# Tuning a minibinder against a Blastococcus DUF3168 domain-containing protein

Target sequence: MISSALLQYLDSIGIVVYGRTGNDAFLEDLPDQPVAAVAAFTRPGGADTDGGHGYDEPAVQFLVRGNKANPATPGRARAGYTRAVAIRDALHGLSGVTIAEGTDDEVYVVQCLATQSEPTNIGDDPDDRPRWSVPFRLEVYRPTALRP

Starting binder, 93 residues: SKEEVYAKLAEGMSRNAEFLLKLAAKRGEPKGDEEEARRLKREIRRDMAEFFERFEELANDPDASEEDLENFQNKEFRAVKKKHMKKVLRLGQ

A model of the two together, with the target as the first chain:
């Protein structure tokens, strides 16, 4: 699963905590807790014209929620923005690497590109927690027995 | 900087070119596809050499921006790598 593979990669470089103690990153869901959280969503994307192979062009969206309740954070409307930028900077231009190696989510990333020049504020949730969208388009290769 | 963007993009594109060559070799091993794999590898090397020459020329153009380098990868390199990926993936079928 490409969204899980990307979260594993971001965990490996210290941007999120995924699948271990202190988890603040989630797959296909943005839960109510923790307040500051990241979620990765698989979105509709282009498909390769040759469906007989494990070569695909998926789309993934990250949602980054900030915590306005921290009074030491100047510019509280921007809560979560710095992490959203870090995710964009880490993944934009990621190319020619295998990620999530040794797991069921292992995949070769031909290219990963952000589709917007910076994170987009999509409004606060009902608890006044700002949310930032960071969308990506990818080219990936992941062969299976049915799609070699 | 433009130099940093050039280096990052060139490294990633080079890894992709090497990946295509390795994949062609691997998929051409079984059954009588070795001759076709050698032909595809020669085409890949030729097209990649032509691409990297043009990319370096663009990087050395004082009027070219970081965005121009990124756009060149996103259009020109993408076209070359997709063309060859599709051919390589048909090997061994």

The site spans target strands carrying Y55, G96, Y108, V110, Q111, E139 and Y141, and loops carrying H53, S95 and the acidic D48, D50 and E57. The binder meets it mainly through helices 1 and 3.

Structures and binding changes alike are computed, not measured. Each trial mutates the working design, the best binder so far.

## 1. G12H and R78K

Is the G12H/R78K variant worth synthesizing for tighter binding?

No, it is predicted to bind worse. In helix 1, G12 grazes target S95 and G96, while R78 in helix 3 forms a salt bridge with target E57. Histidine adds bulk and lysine keeps the charge, but the variant cannot be placed reliably, so the cause is unclear.

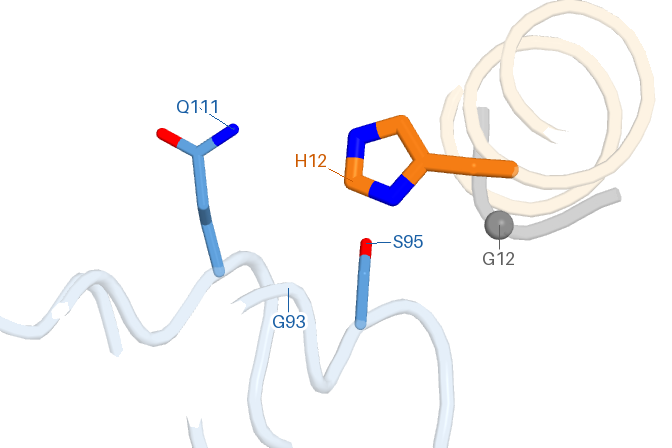
G12H, with the old residue in gray, the new in orange, and target G93, S95 and Q111 in blue. In every panel, a dashed line is a polar contact in that particular model; only those that persist from model to model count as bonds in the text.

## 2. Q73R and M85F

Would Q73R with M85F make a stronger or a weaker candidate?

Stronger, by prediction, and both helix 3 mutations enter the working design. R73 keeps glutamine's hydrogen bond to target Q111 and also rests against it. M85 lies against target Y55, whereas F85 reaches V110 too. The ring may fill this hydrophobic patch better, though either mutation could be responsible.

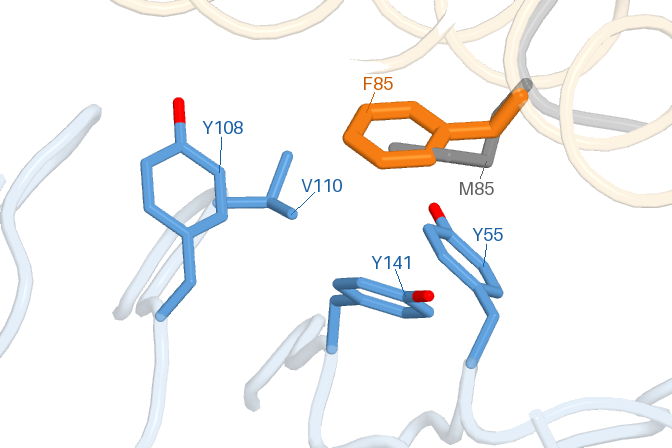
M85F with target Y55, Y108, V110 and Y141.

## 3. R15M and N74G

If R15M and N74G were made, would binding suffer?

Yes, predicted binding suffers badly. In helix 1, R15 hydrogen-bonds to the backbone of target S95 and lies over G96, while N74 in helix 3 only brushes target Q111 and L113. The new contacts are uncertain, but methionine cannot donate that bond, and glycine may loosen its helix.

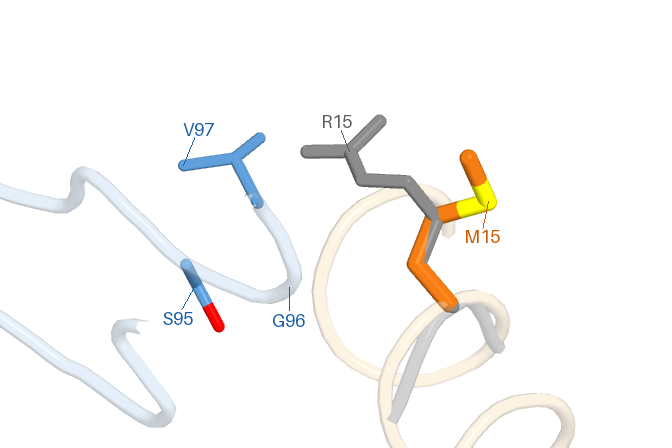
R15M with target S95, G96 and V97.

## 4. N16Q and R27S

My budget covers only improvements. Does N16Q with R27S qualify?

It doesn't; modelled binding falls sharply. Both sit in helix 1, where N16 hydrogen-bonds to target S95, Y108 and the V110 backbone, and R27 to target Y141. No dependable arrangement emerges. Glutamine may be too long for the first set of bonds, and serine too short for Y141.

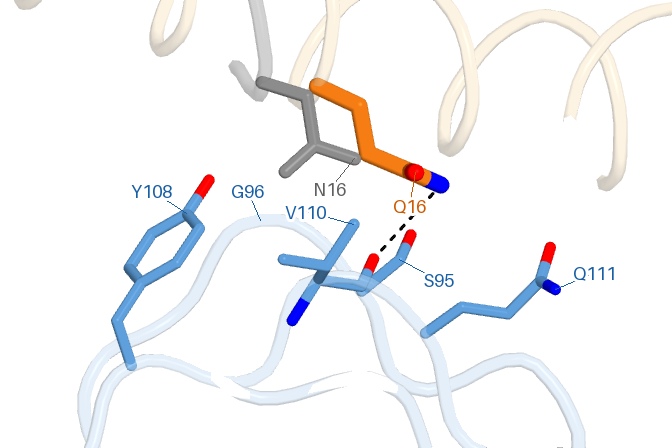
N16Q with target S95, Y108 and V110.

## 5. R15Y and R78K

How do R15Y and R78K affect binding strength?

Predicted strength decreases greatly. The mutations replace one arginine bonded to the target's S95 backbone and another now paired with target E57 and E139. Tyrosine and lysine may fail to reproduce that geometry, though the variant's placement is too uncertain to tell.

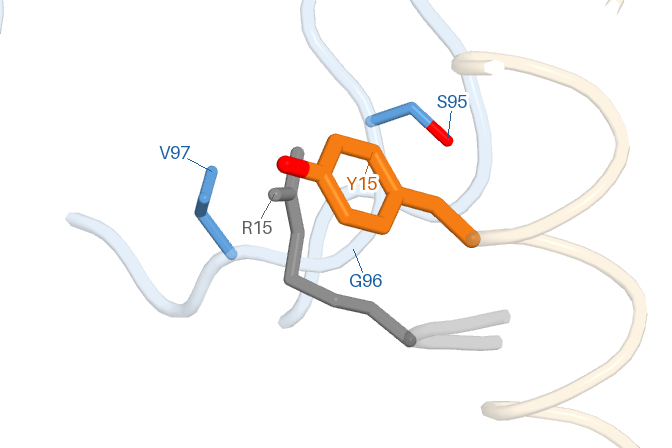
R15Y with target S95, G96 and V97.

## 6. R78N and K82Y

Is R78N with K82Y worth making for a tighter binder?

Probably not; computed binding is about unchanged, and the working design stays. In helix 3, R78 gives up salt bridges to target E57 and E139, and K82 its bridge to E57. Instead, N78 hydrogen-bonds to target Q111, Y82 leans on target Y55, and binder K86 pairs with target D48. These gains may offset the losses.

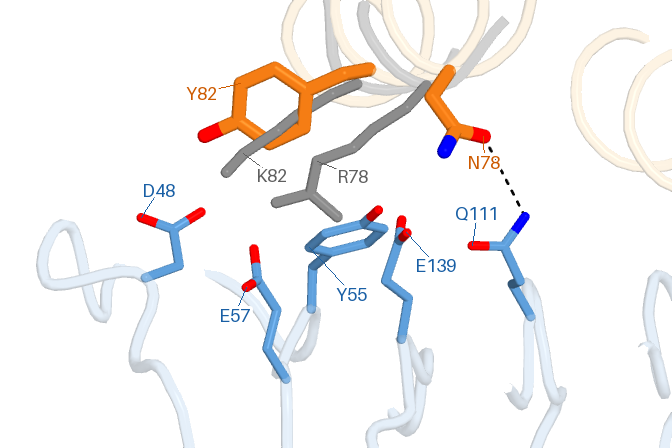
K82Y and R78N with target Y55, E57, Q111 and E139.

## 7. F77V and K81N

Would F77V with K81N strengthen or weaken the candidate?

The pair is predicted to strengthen it, and both helix 3 mutations are kept. F77 has no lasting target contact, whereas V77 nestles against target Q111. K81 touches target V110 and pairs with E139; N81 merely skims V110. Binder R78 gains packing against E139, and F85 against target Y141, so smaller side chains may let the helix settle better.

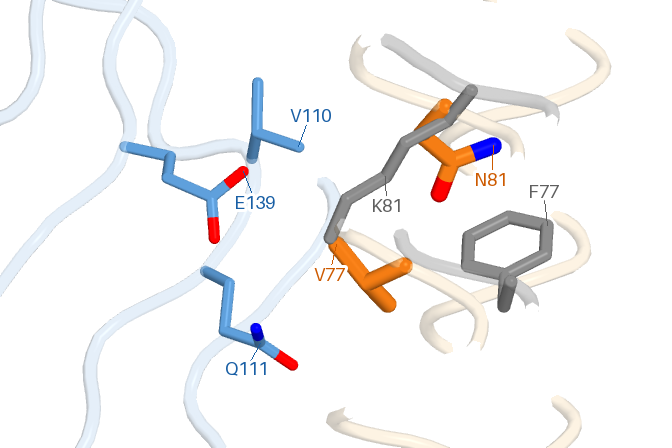
K81N and F77V with target V110, Q111 and E139.

## 8. G12L and F19K

Would G12L and F19K together harm binding?

Yes, the predicted harm is large. In helix 1, F19 lies against target Y108 and Y141, but K19 keeps only Y108. L12 finds no steady partner where glycine grazed target S95 and G96, and binder R15 loses its hold on both. A charged chain probably suits the tyrosines less than a ring does.

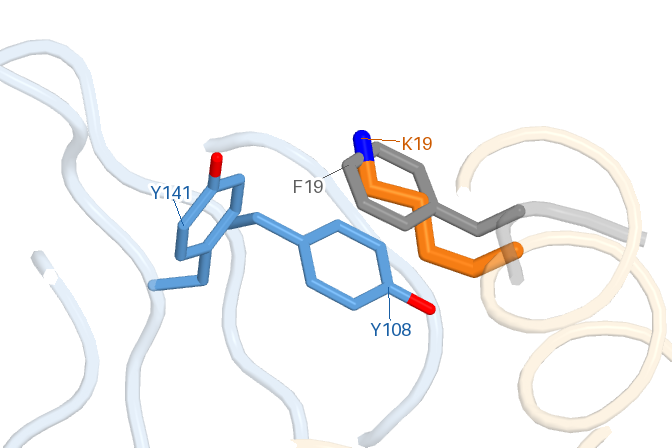
F19K with target Y108 and Y141.

## 9. R15F and N16F

If I can fund only improvements, does R15F with N16F qualify?

No, expected binding drops steeply. R15 bonds to the target backbone at S95 and G96, and N16 to target S95, G96, Y108 and V110. The variant has no reliable placement, plausibly because phenylalanine side chains can supply none of these hydrogen bonds.

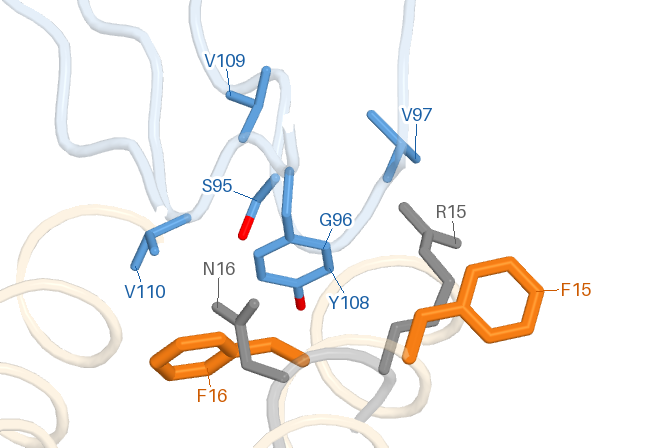
N16F and R15F with target S95, G96, Y108 and V110.

## 10. K82L and Q93T

What do K82L and Q93T do to binding strength?

Modelled strength decreases greatly. K82 now pairs with target D48 and E57 and rests on Y55, while L82 hardly reaches E57. At the binder's tail, Q93T trades a faint touch on target G52 for one on H53. Losing charge beside the acidic loop seems the likelier cause.

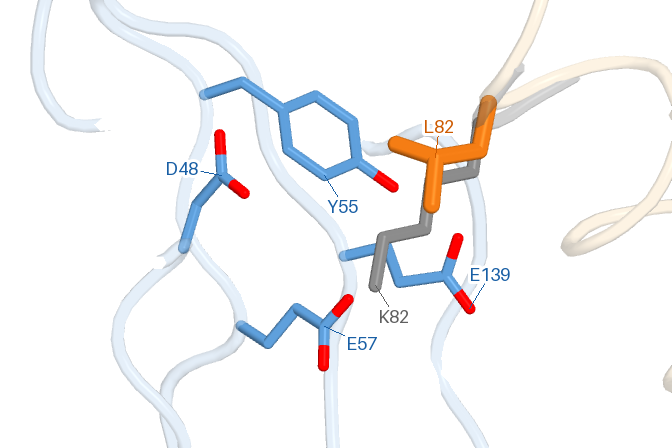
K82L with target D48, Y55 and E57.

## 11. L23M and R78L

Does L23M with R78L merit synthesis if I want tighter binding?

No, it is expected to bind far worse. In helix 1, M23 preserves leucine's contact with target Y141. L78 loses arginine's salt bridges to target E57 and E139 and only brushes S95 and Q111. Binder R15 also leaves target S95 and G96, suggesting a wider shift.

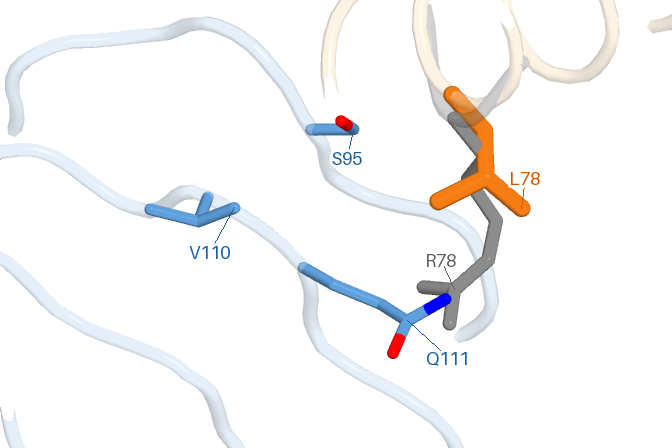
R78L with target S95, V110 and Q111, the old binder laid onto the new pose.

## 12. N16F and R90K

Is the N16F/R90K variant a stronger or a weaker candidate?

Much weaker, by prediction. F16 still touches target V110 but lacks asparagine's hydrogen bonds. In helix 3, K90 retains arginine's salt bridge to target D50, so suspicion falls on N16F. New bonds from binder N81 to target Y55 and E139 apparently cannot compensate.

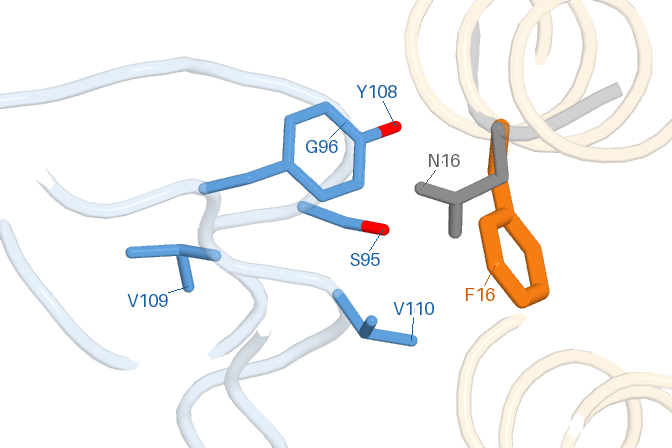
N16F with target S95, Y108 and V110.

## 13. R15Q and K82Q

Would binding suffer with R15Q and K82Q?

Yes, computed binding suffers severely. Q15 stays against target G96 without arginine's backbone bonds, and Q82 loses lysine's contacts with target D48, Y55 and E57. Polarity alone seems a poor substitute for reach and charge.

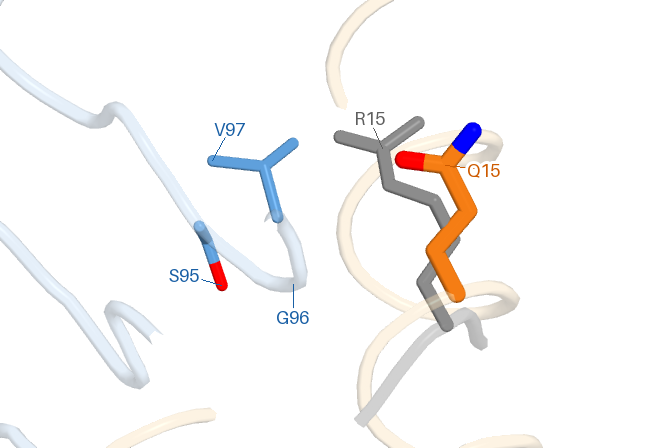
R15Q with target S95, G96 and V97.

## 14. V77K and K82A

Does V77K with K82A earn a place in a budget reserved for gains?

It doesn't; predicted binding plunges. V77K puts a long, charged chain where valine meets target Q111, and K82A removes the charge paired with target D48 and E57. Either could hurt, and the new contacts cannot be established.

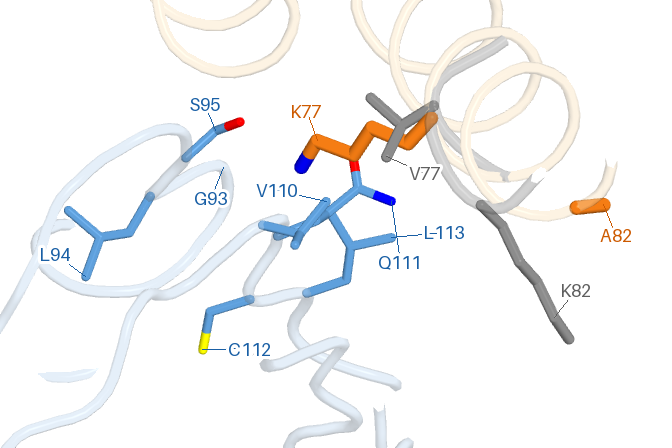
V77K and K82A laid onto the earlier design's pose, with target S95, V110, Q111 and L113.

## 15. G12H and K86R

What is the impact of G12H and K86R on binding strength?

Predicted strength decreases. Where glycine makes little contact, H12 bonds to the backbone of target G93 and presses on S95. In helix 3, K86R moves a salt bridge from target D48 to D50. However, binder R15 loses its bonds to the target backbone and N16 its packing on target V110, which may outweigh the additions.

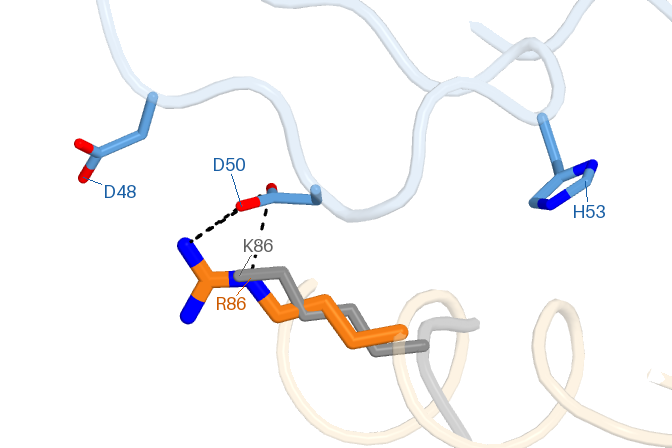
K86R with target D48, D50 and H53.

## 16. E4A and L91I

Is E4A with L91I worth synthesizing for tighter binding?

Likely yes; predicted binding improves, and both mutations join the working design. Position 4 in helix 1 has no steady target contact either way. In the binder's closing loop, I91 makes a backbone hydrogen bond to target R147 that L91 lacks, and binder K8 gains contact with target G93. These contacts do not explain how either new side chain helps.

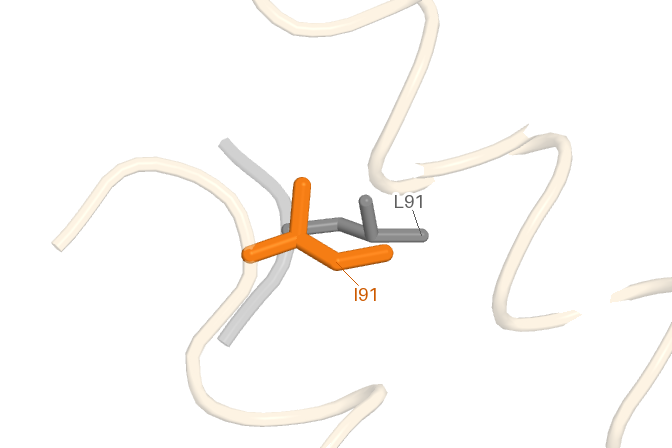
L91I, with no target residue near enough to draw.

## 17. N16E and L89A

Would N16E with L89A give a stronger or a weaker candidate?

Far weaker, as modelled. N16E removes a hydrogen-bond donor and adds charge beside target S95, Y108 and V110. L89A trims a helix 3 side chain lying against target H53 and Y141. Both could matter, but the variant's placement is unresolved.

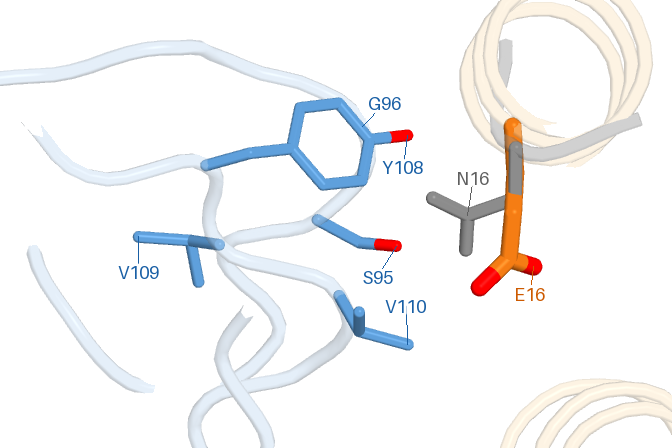
N16E with target S95, Y108 and V110.

## What this target wants

The best design comes from trial 16 and carries E4A, Q73R, F77V, K81N, M85F and L91I. It is predicted to bind far better than the start, with a confidently modelled interface.

Final binder: SKEAVYAKLAEGMSRNAEFLLKLAAKRGEPKGDEEEARRLKREIRRDMAEFFERFEELANDPDASEEDLENFRNKEVRAVNKKHFKKVLRIGQ

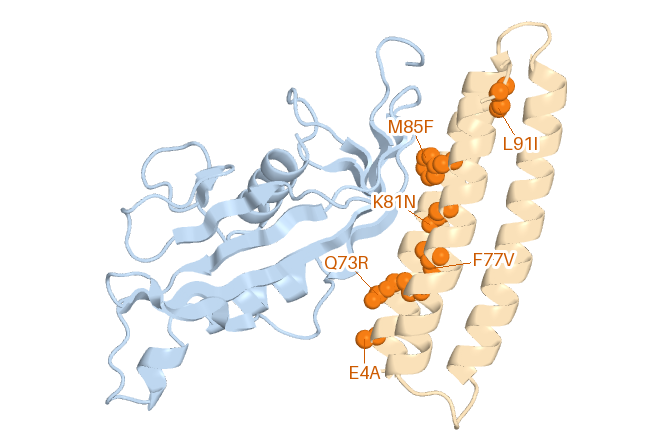
The final complex, with the target pale blue, the binder pale orange and side chains changed from the start as orange spheres.

Because mutations come in pairs, each position's preference is an inference. On binder helix 1, the predictions favor R15 and N16 for hydrogen bonds around target S95, G96, Y108 and V110, with aromatic F19 and nonpolar L23 against target Y141.

On helix 3, they favor positive R78 and K82 facing the target's acids, although the N78/Y82 combination is tolerated. They also favor long R73 and compact V77 against target Q111, small N81 by target V110, aromatic F85 among the target's tyrosines, and nonpolar L89 against target H53 and Y141.

The predictions argue against replacing binder R15 or N16, enlarging G12, putting lysine at 19, or removing charge at 78 or 82 without compensating contacts.